A nanobody against a Flavobacteriaceae acyl carrier protein

An aspartate beside a helical patch of leucine, methionine and alanine distinguished this site on the target, an acyl carrier protein from Flavobacteriaceae. All structures and outcomes here were computed, and none was measured in a laboratory.

Target: MKEQLIAIVKEALELENENVSLTDHLSSYESWDSLGRLSLMALIDESFDIQLSDEEFNSFETIEDLHKALVAKKQ

Starting nanobody: QVQLVESGGGLVQPGGSLRLSCAASGFTLSSYFASWVRQAPGEGFEWVSSIYRNGGTSDGDSAKGRFTTSRDDAKNTLYLQMSNLQPEDTGVYYCATFSLDPSGRLRISWGQGTQVTVSS

Modelled complex:
Amino acid sequence: MKEQLIAIVKEALELENENVSLTDHLSSYESWDSLGRLSLMALIDESFDIQLSDEEFNSFETIEDLHKALVAKKQ
Amino acid sequence: QVQLVESGGGLVQPGGSLRLSCAASGFTLSSYFASWVRQAPGEGFEWVSSIYRNGGTSDGDSAKGRFTTSRDDAKNTLYLQMSNLQPEDTGVYYCATFSLDPSGRLRISWGQGTQVTVSS
């Protein structure tokens, strides 16, 4: 799950040539705008069949927060 | 040929209502995450309201309490019901779908947009 999530984040936020870590803050990326967030929501839905609420999605500070939420929902 | 066509925009007074439609052709709309996005002149794109493949919705801050997104799978059409419109809601409203292509790259399909103007 982690590796696939990092790939999805890189694709949604146009970070394909960047070193991306779970501790990275989502807001530190310039691509973290309305379209970037929508892209990430869409790719999580398609790849993991998980639908995050906007409240959940807005609560995440790091990619690790997002990963933990996805693990919890797969339980 | 994949196509999204928005309609239903127009001029309305403050407090008014409109229903926007987005007719999809060449693909099954319910197979994709879909969203309404708007843009005022000189501004960036703003998330309005989205619908997941399973029919669940998620709304941007500007839409909460006033706008409702729905999908009619039989008509392959996305809707945005807008109420209590204010001048700040003026802009071009687009529908878009988001997906991964087979090579793992993001693909966004856009409609042409429909103009909504809220003026006293």

Numbering ran sequentially along each chain, without an antibody scheme. Each candidate carried swaps in the nanobody and was compared with the baseline, the best design up to that point.

1. S58Y in CDR2 was predicted to weaken binding. Serine had hydrogen-bonded to the backbone of target Asp54. Tyrosine lay against that residue and Met41 but lacked the bond, and binder Trp47 lost contacts too, suggesting that the ring fitted poorly.

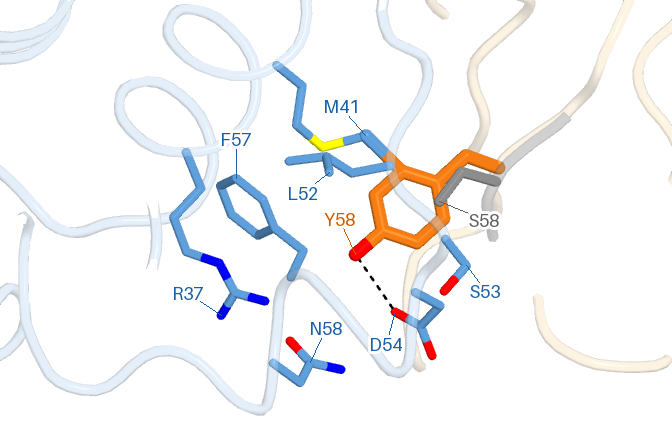
S58Y near target Met41 and Asp54, with the old side chain gray, the new one orange and target residues blue. In every panel, a dashed line is a polar contact in that particular model; the discussion ignores those that don't recur across predictions.

2. For F33L in CDR1, the predicted effect was negative. Phenylalanine had spanned target Leu38, Met41 and Ala42, whereas leucine reached only the last two. The smaller side chain probably covered this hydrophobic patch too thinly.

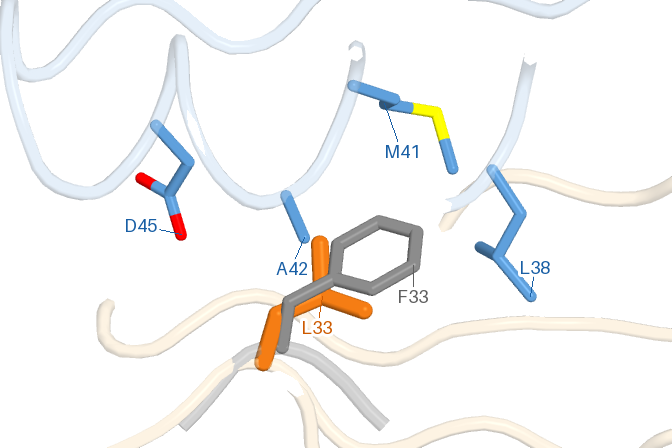
F33L with target Leu38, Met41 and Ala42.

3. S35E in CDR1 was expected to weaken binding. Glutamate touched target Leu38 as serine had, but binder Phe33 lost its contact there. A long, charged side chain probably sat badly against the nonpolar surface.

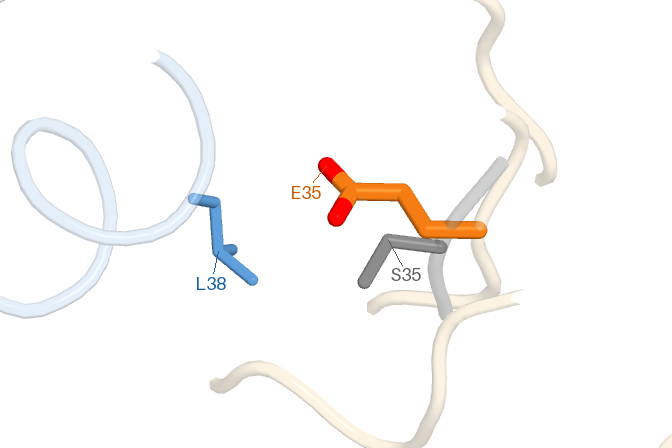
S35E beside target Leu38.

4. R53S in CDR2, with S99Y and I108V in CDR3, had a negative predicted effect. Arginine had formed salt bridges with target Asp45 and Asp49 and hydrogen bonds with Asp45, which serine merely grazed. The other two positions had little contact before or after. Losing the charge pairing was the likeliest cause, though no swap was isolated.

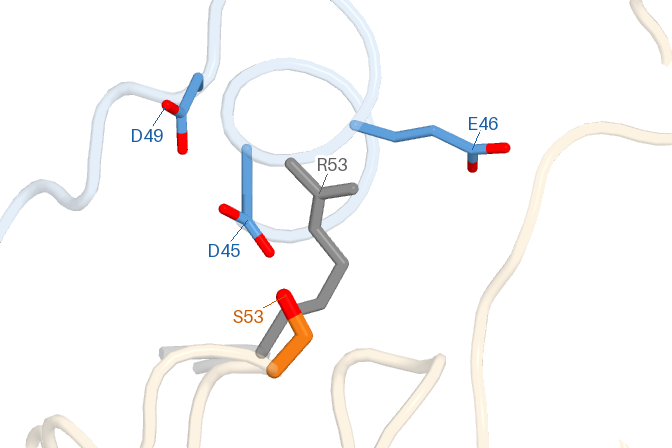
R53S with target Asp45, Glu46 and Asp49.

5. Combining F33P in CDR1, R53K in CDR2 and L106Y in CDR3 was predicted to weaken binding greatly. The original residues had engaged the target's hydrophobic patch, its Asp45 and Asp49, and its Glu11, Ser39 and Leu43, respectively. With all three replaced, no reliable bound arrangement emerged, so blame could not be apportioned.

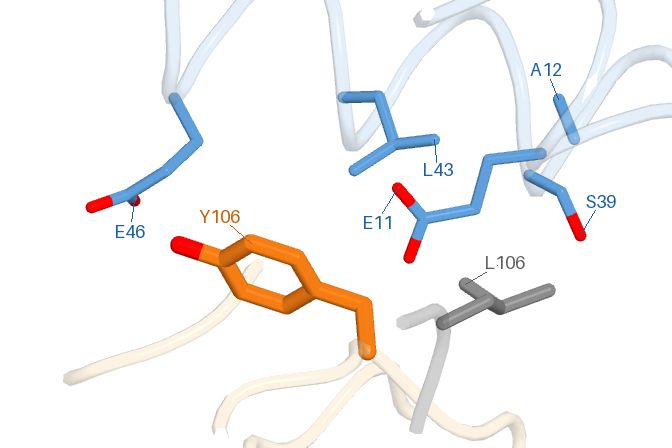
L106Y near target Glu11, Ser39 and Leu43.

6. D59V in CDR2 left predicted binding essentially unchanged. Both side chains only brushed target Asp54. Elsewhere, binder Lys64 lost its salt bridge to that residue while several packing contacts shifted, and the changes may have balanced.

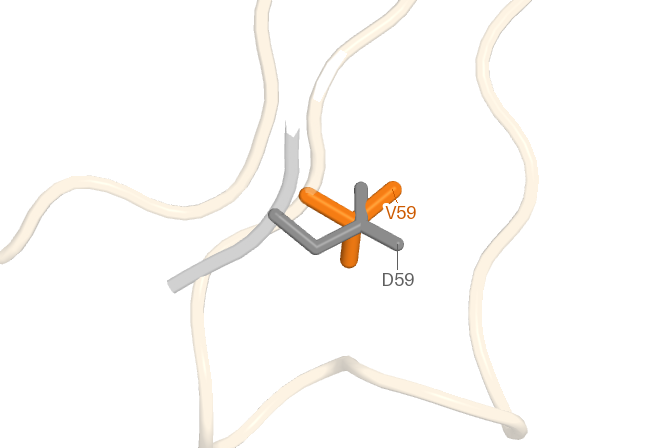
D59V, with no target residue near enough to draw.

7. The predicted effect of F33W in CDR1 was negative. Tryptophan kept phenylalanine's three contacts and added target Asp45, but binder Arg53 lost a backbone hydrogen bond to that aspartate. Since leucine had also fared worse, phenylalanine appeared to be about the size this position accommodated.

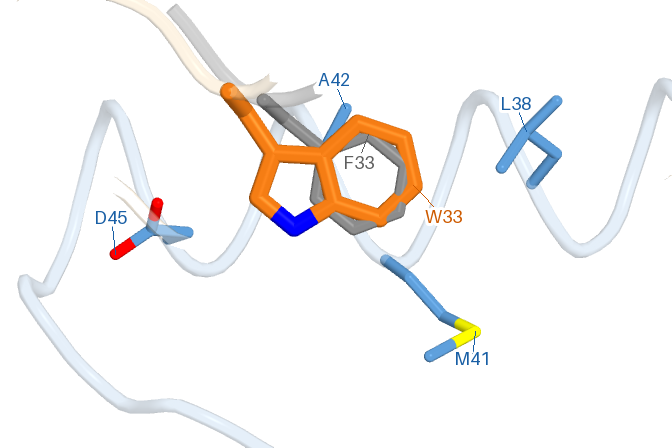
F33W with target Leu38, Met41, Ala42 and Asp45.

8. Y52F in CDR2, together with S99D and G104V in CDR3, was predicted to be neutral. Phenylalanine gave up tyrosine's hydrogen bond to the backbone of target Leu52 but reached Met41. Position 99 stayed peripheral, and valine found target Ala7 and Ile8, which glycine had not. The added packing brought no net gain.

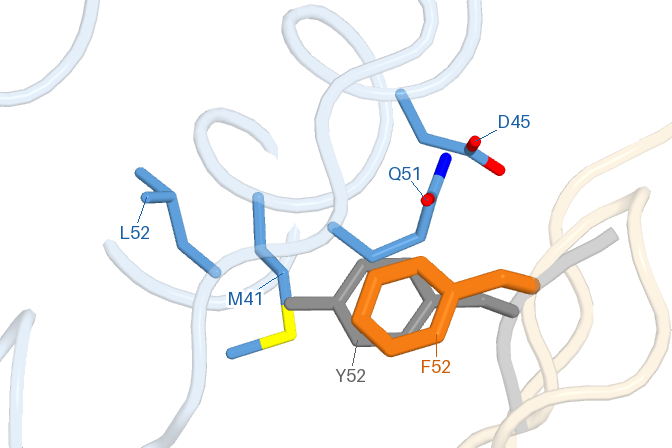
Y52F with target Met41, Asp45, Gln51 and Leu52.

9. G56Q in CDR2 was predicted to strengthen binding and entered the baseline. Glycine had made no lasting contact, and glutamine only skimmed target Gln51 and Leu52. The benefit may have been indirect: binder Tyr52 gained packing against target Met41 and Leu52, and binder Asp61 no longer sat close to the like-charged target Asp54.

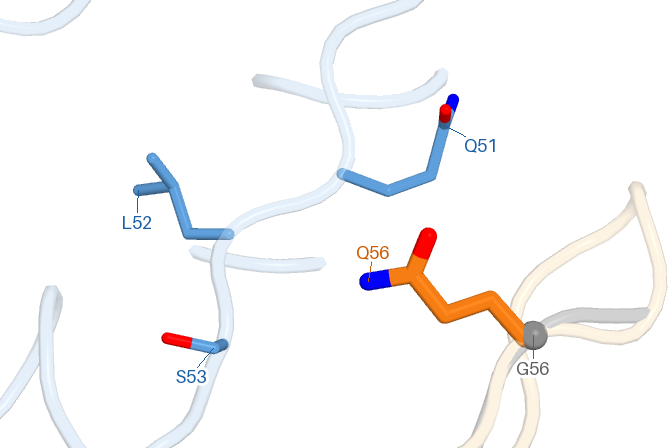
G56Q beside target Gln51, Leu52 and Ser53.

10. Y52F in CDR2, this time alone, made little predicted difference. The ring kept target Met41, Asp45 and Gln51 but lost both its packing and its hydrogen bond with Leu52. Binder Arg53 and Gln56 gained contacts, perhaps compensating for the missing hydroxyl.

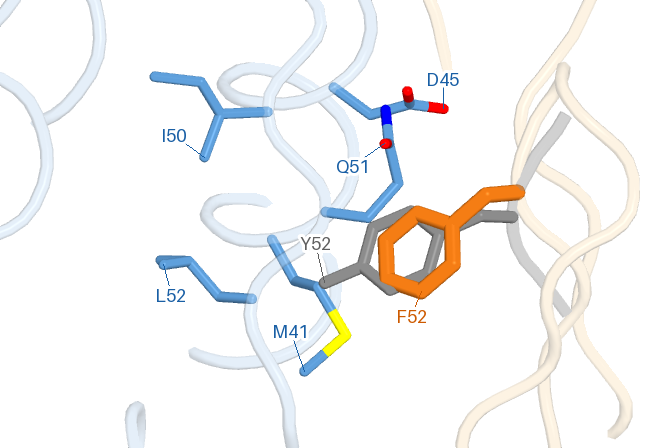
Y52F with target Met41, Asp45, Gln51 and Leu52.

11. S35T in CDR1, with Y52F and S58E in CDR2, had a positive predicted effect, and all three were carried forward. Threonine kept serine's contact with target Leu38, and phenylalanine again let go of Leu52. Glutamate, unlike the earlier tyrosine, preserved the hydrogen bond to the backbone of target Asp54, while adding packing against Met41 and Ser53. Y52F alone had been neutral, which pointed to the other swaps or to the combination.

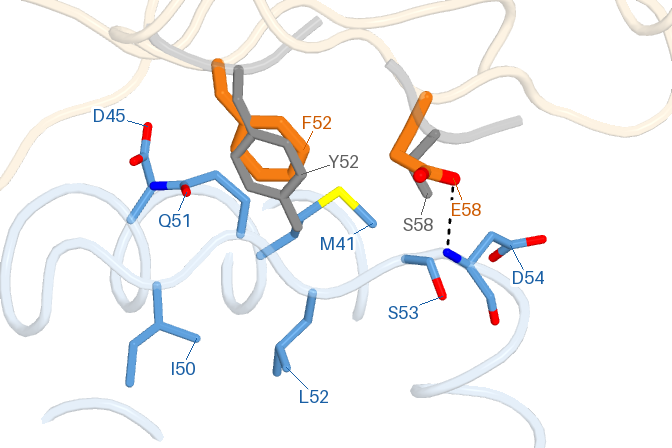
Y52F and S58E near target Met41, Gln51, Ser53 and Asp54.

12. With Q56I in CDR2, predicted binding held steady. Glutamine had by then settled against target Gln51, which isoleucine hardly reached, suggesting that this contact contributed little.

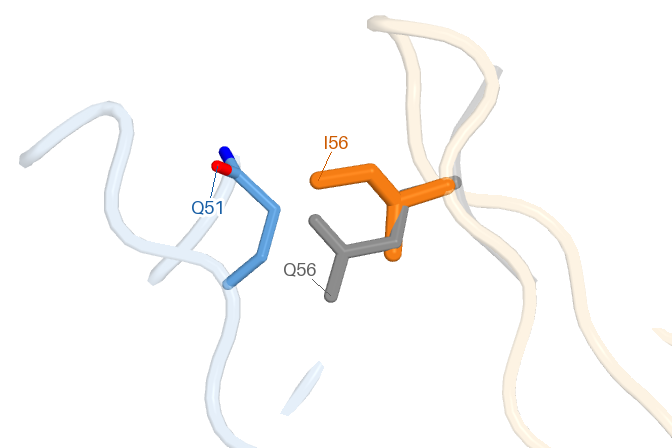
Q56I beside target Gln51.

13. S31R in CDR1 had no appreciable predicted effect. Neither side chain made consistent contact with the target, so the added positive charge found no partner.

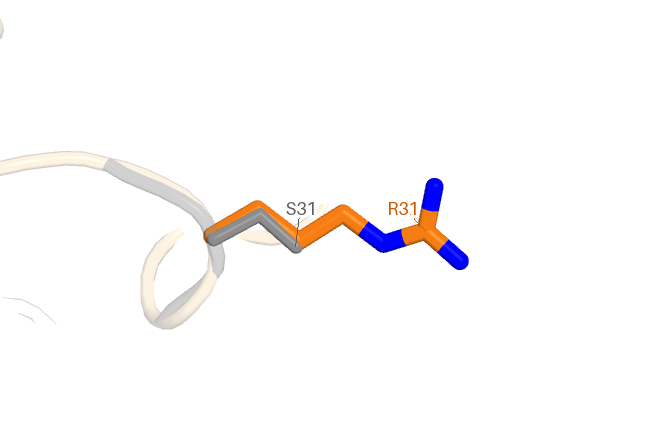
S31R, with no target residue close enough to show.

14. Y32R in CDR1 was predicted to strengthen binding and joined the baseline. Neither residue touched the target consistently. Binder Phe98 gained target Leu35 while binder Thr35 lost target Leu38, but these shifts did not explain the result.

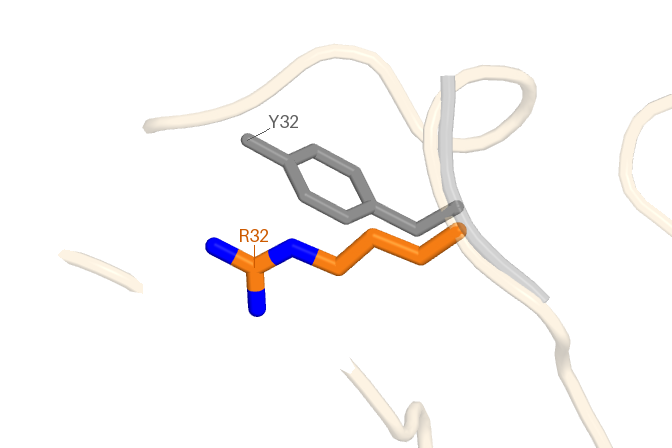
Y32R, with no target residue within drawing range.

15. The predicted effect of F52H in CDR2 was negligible. Histidine retained the packing against target Met41, Asp45 and Gln51 and added hydrogen bonds to Asp45 and the Leu52 backbone. The cost of removing water from a polar ring may have offset those bonds.

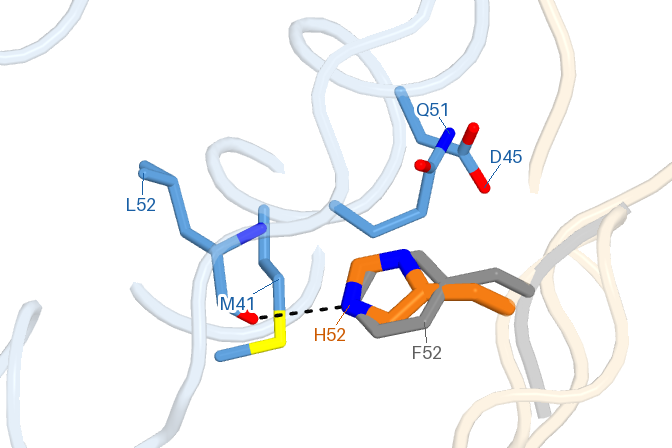
F52H with target Met41, Asp45, Gln51 and Leu52.

16. N54D in CDR2, with L106H and I108V in CDR3, was expected to weaken binding. Aspartate lost asparagine's hydrogen bond to target Gln51 and brought negative charge toward an acidic surface. Histidine kept leucine's contacts and added target Ser39, while valine lost isoleucine's faint ones. Binder Arg105 also stopped packing against target Glu11. Any of the three swaps could have contributed.

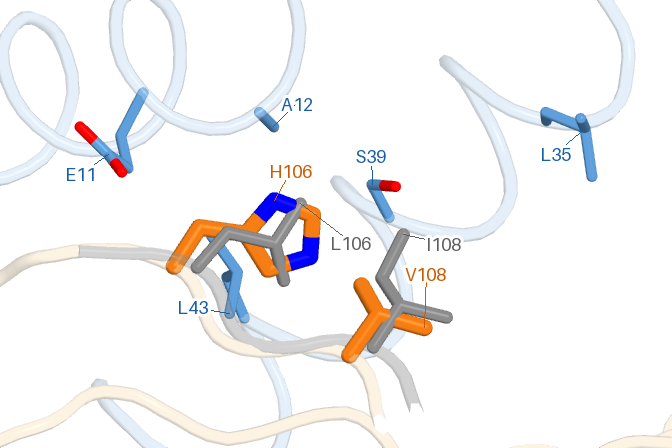
L106H and I108V near target Glu11, Leu35, Ser39 and Leu43.

17. For R53K in CDR2, with S99W and R105K in CDR3, the predicted effect was strongly negative. Lys53 traded the salt bridges to target Asp45 and Asp49 for one to Glu46, Lys105 lost the bridge to target Glu11, and Trp99 remained marginal. Lysine probably could not reproduce arginine's broad hydrogen-bonding geometry, although the bulky tryptophan may have shared responsibility.

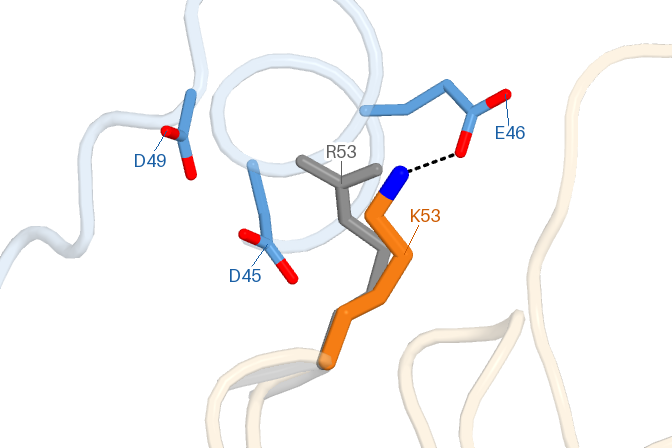
R53K with target Asp45, Glu46 and Asp49.

The best design was candidate 14, which carried Y32R, S35T, Y52F, G56Q and S58E. It had a confidently modelled interface and was predicted to bind far more strongly than the starting nanobody.

Final nanobody: QVQLVESGGGLVQPGGSLRLSCAASGFTLSSRFATWVRQAPGEGFEWVSSIFRNGQTEDGDSAKGRFTTSRDDAKNTLYLQMSNLQPEDTGVYYCATFSLDPSGRLRISWGQGTQVTVSS

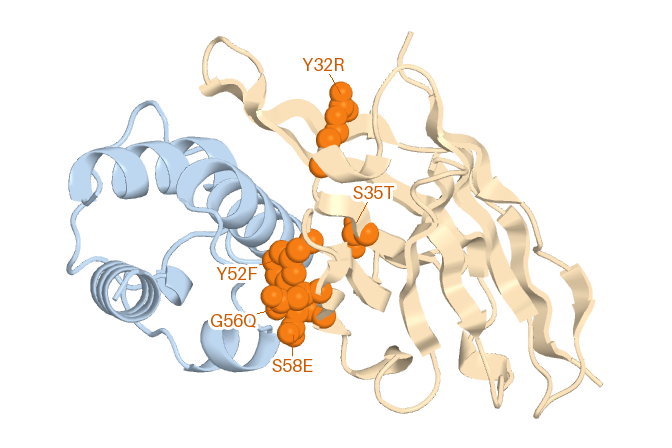
The final complex, with the target pale blue, the binder pale orange and side chains differing from the start as orange spheres.

The predictions favored a hydrophobic center bordered by charge pairs. Binder Phe33 and Phe98, supported by Trp47, Leu100 and Leu106, covered the target's Leu35, Leu38, Met41, Ala42 and Leu43. At the border, binder Arg53 paired with target Asp45 and Asp49, binder Arg105 with target Glu11, and binder Asn54 hydrogen-bonded to target Gln51. Every candidate that replaced one of these three fared worse, though always alongside other swaps.

Among the remaining binder positions, the predictions accepted tyrosine, phenylalanine or histidine at 52, a small neutral residue at 35, and serine or glutamate at 58, where both bonded to the target's backbone. They preferred glutamine to glycine at 56, with isoleucine doing about as well, and arginine to tyrosine at 32 for unclear reasons. They argued against a smaller or larger residue at 33, glutamate at 35, tyrosine at 58 and, more tentatively, lysine in place of the salt-bridging arginines.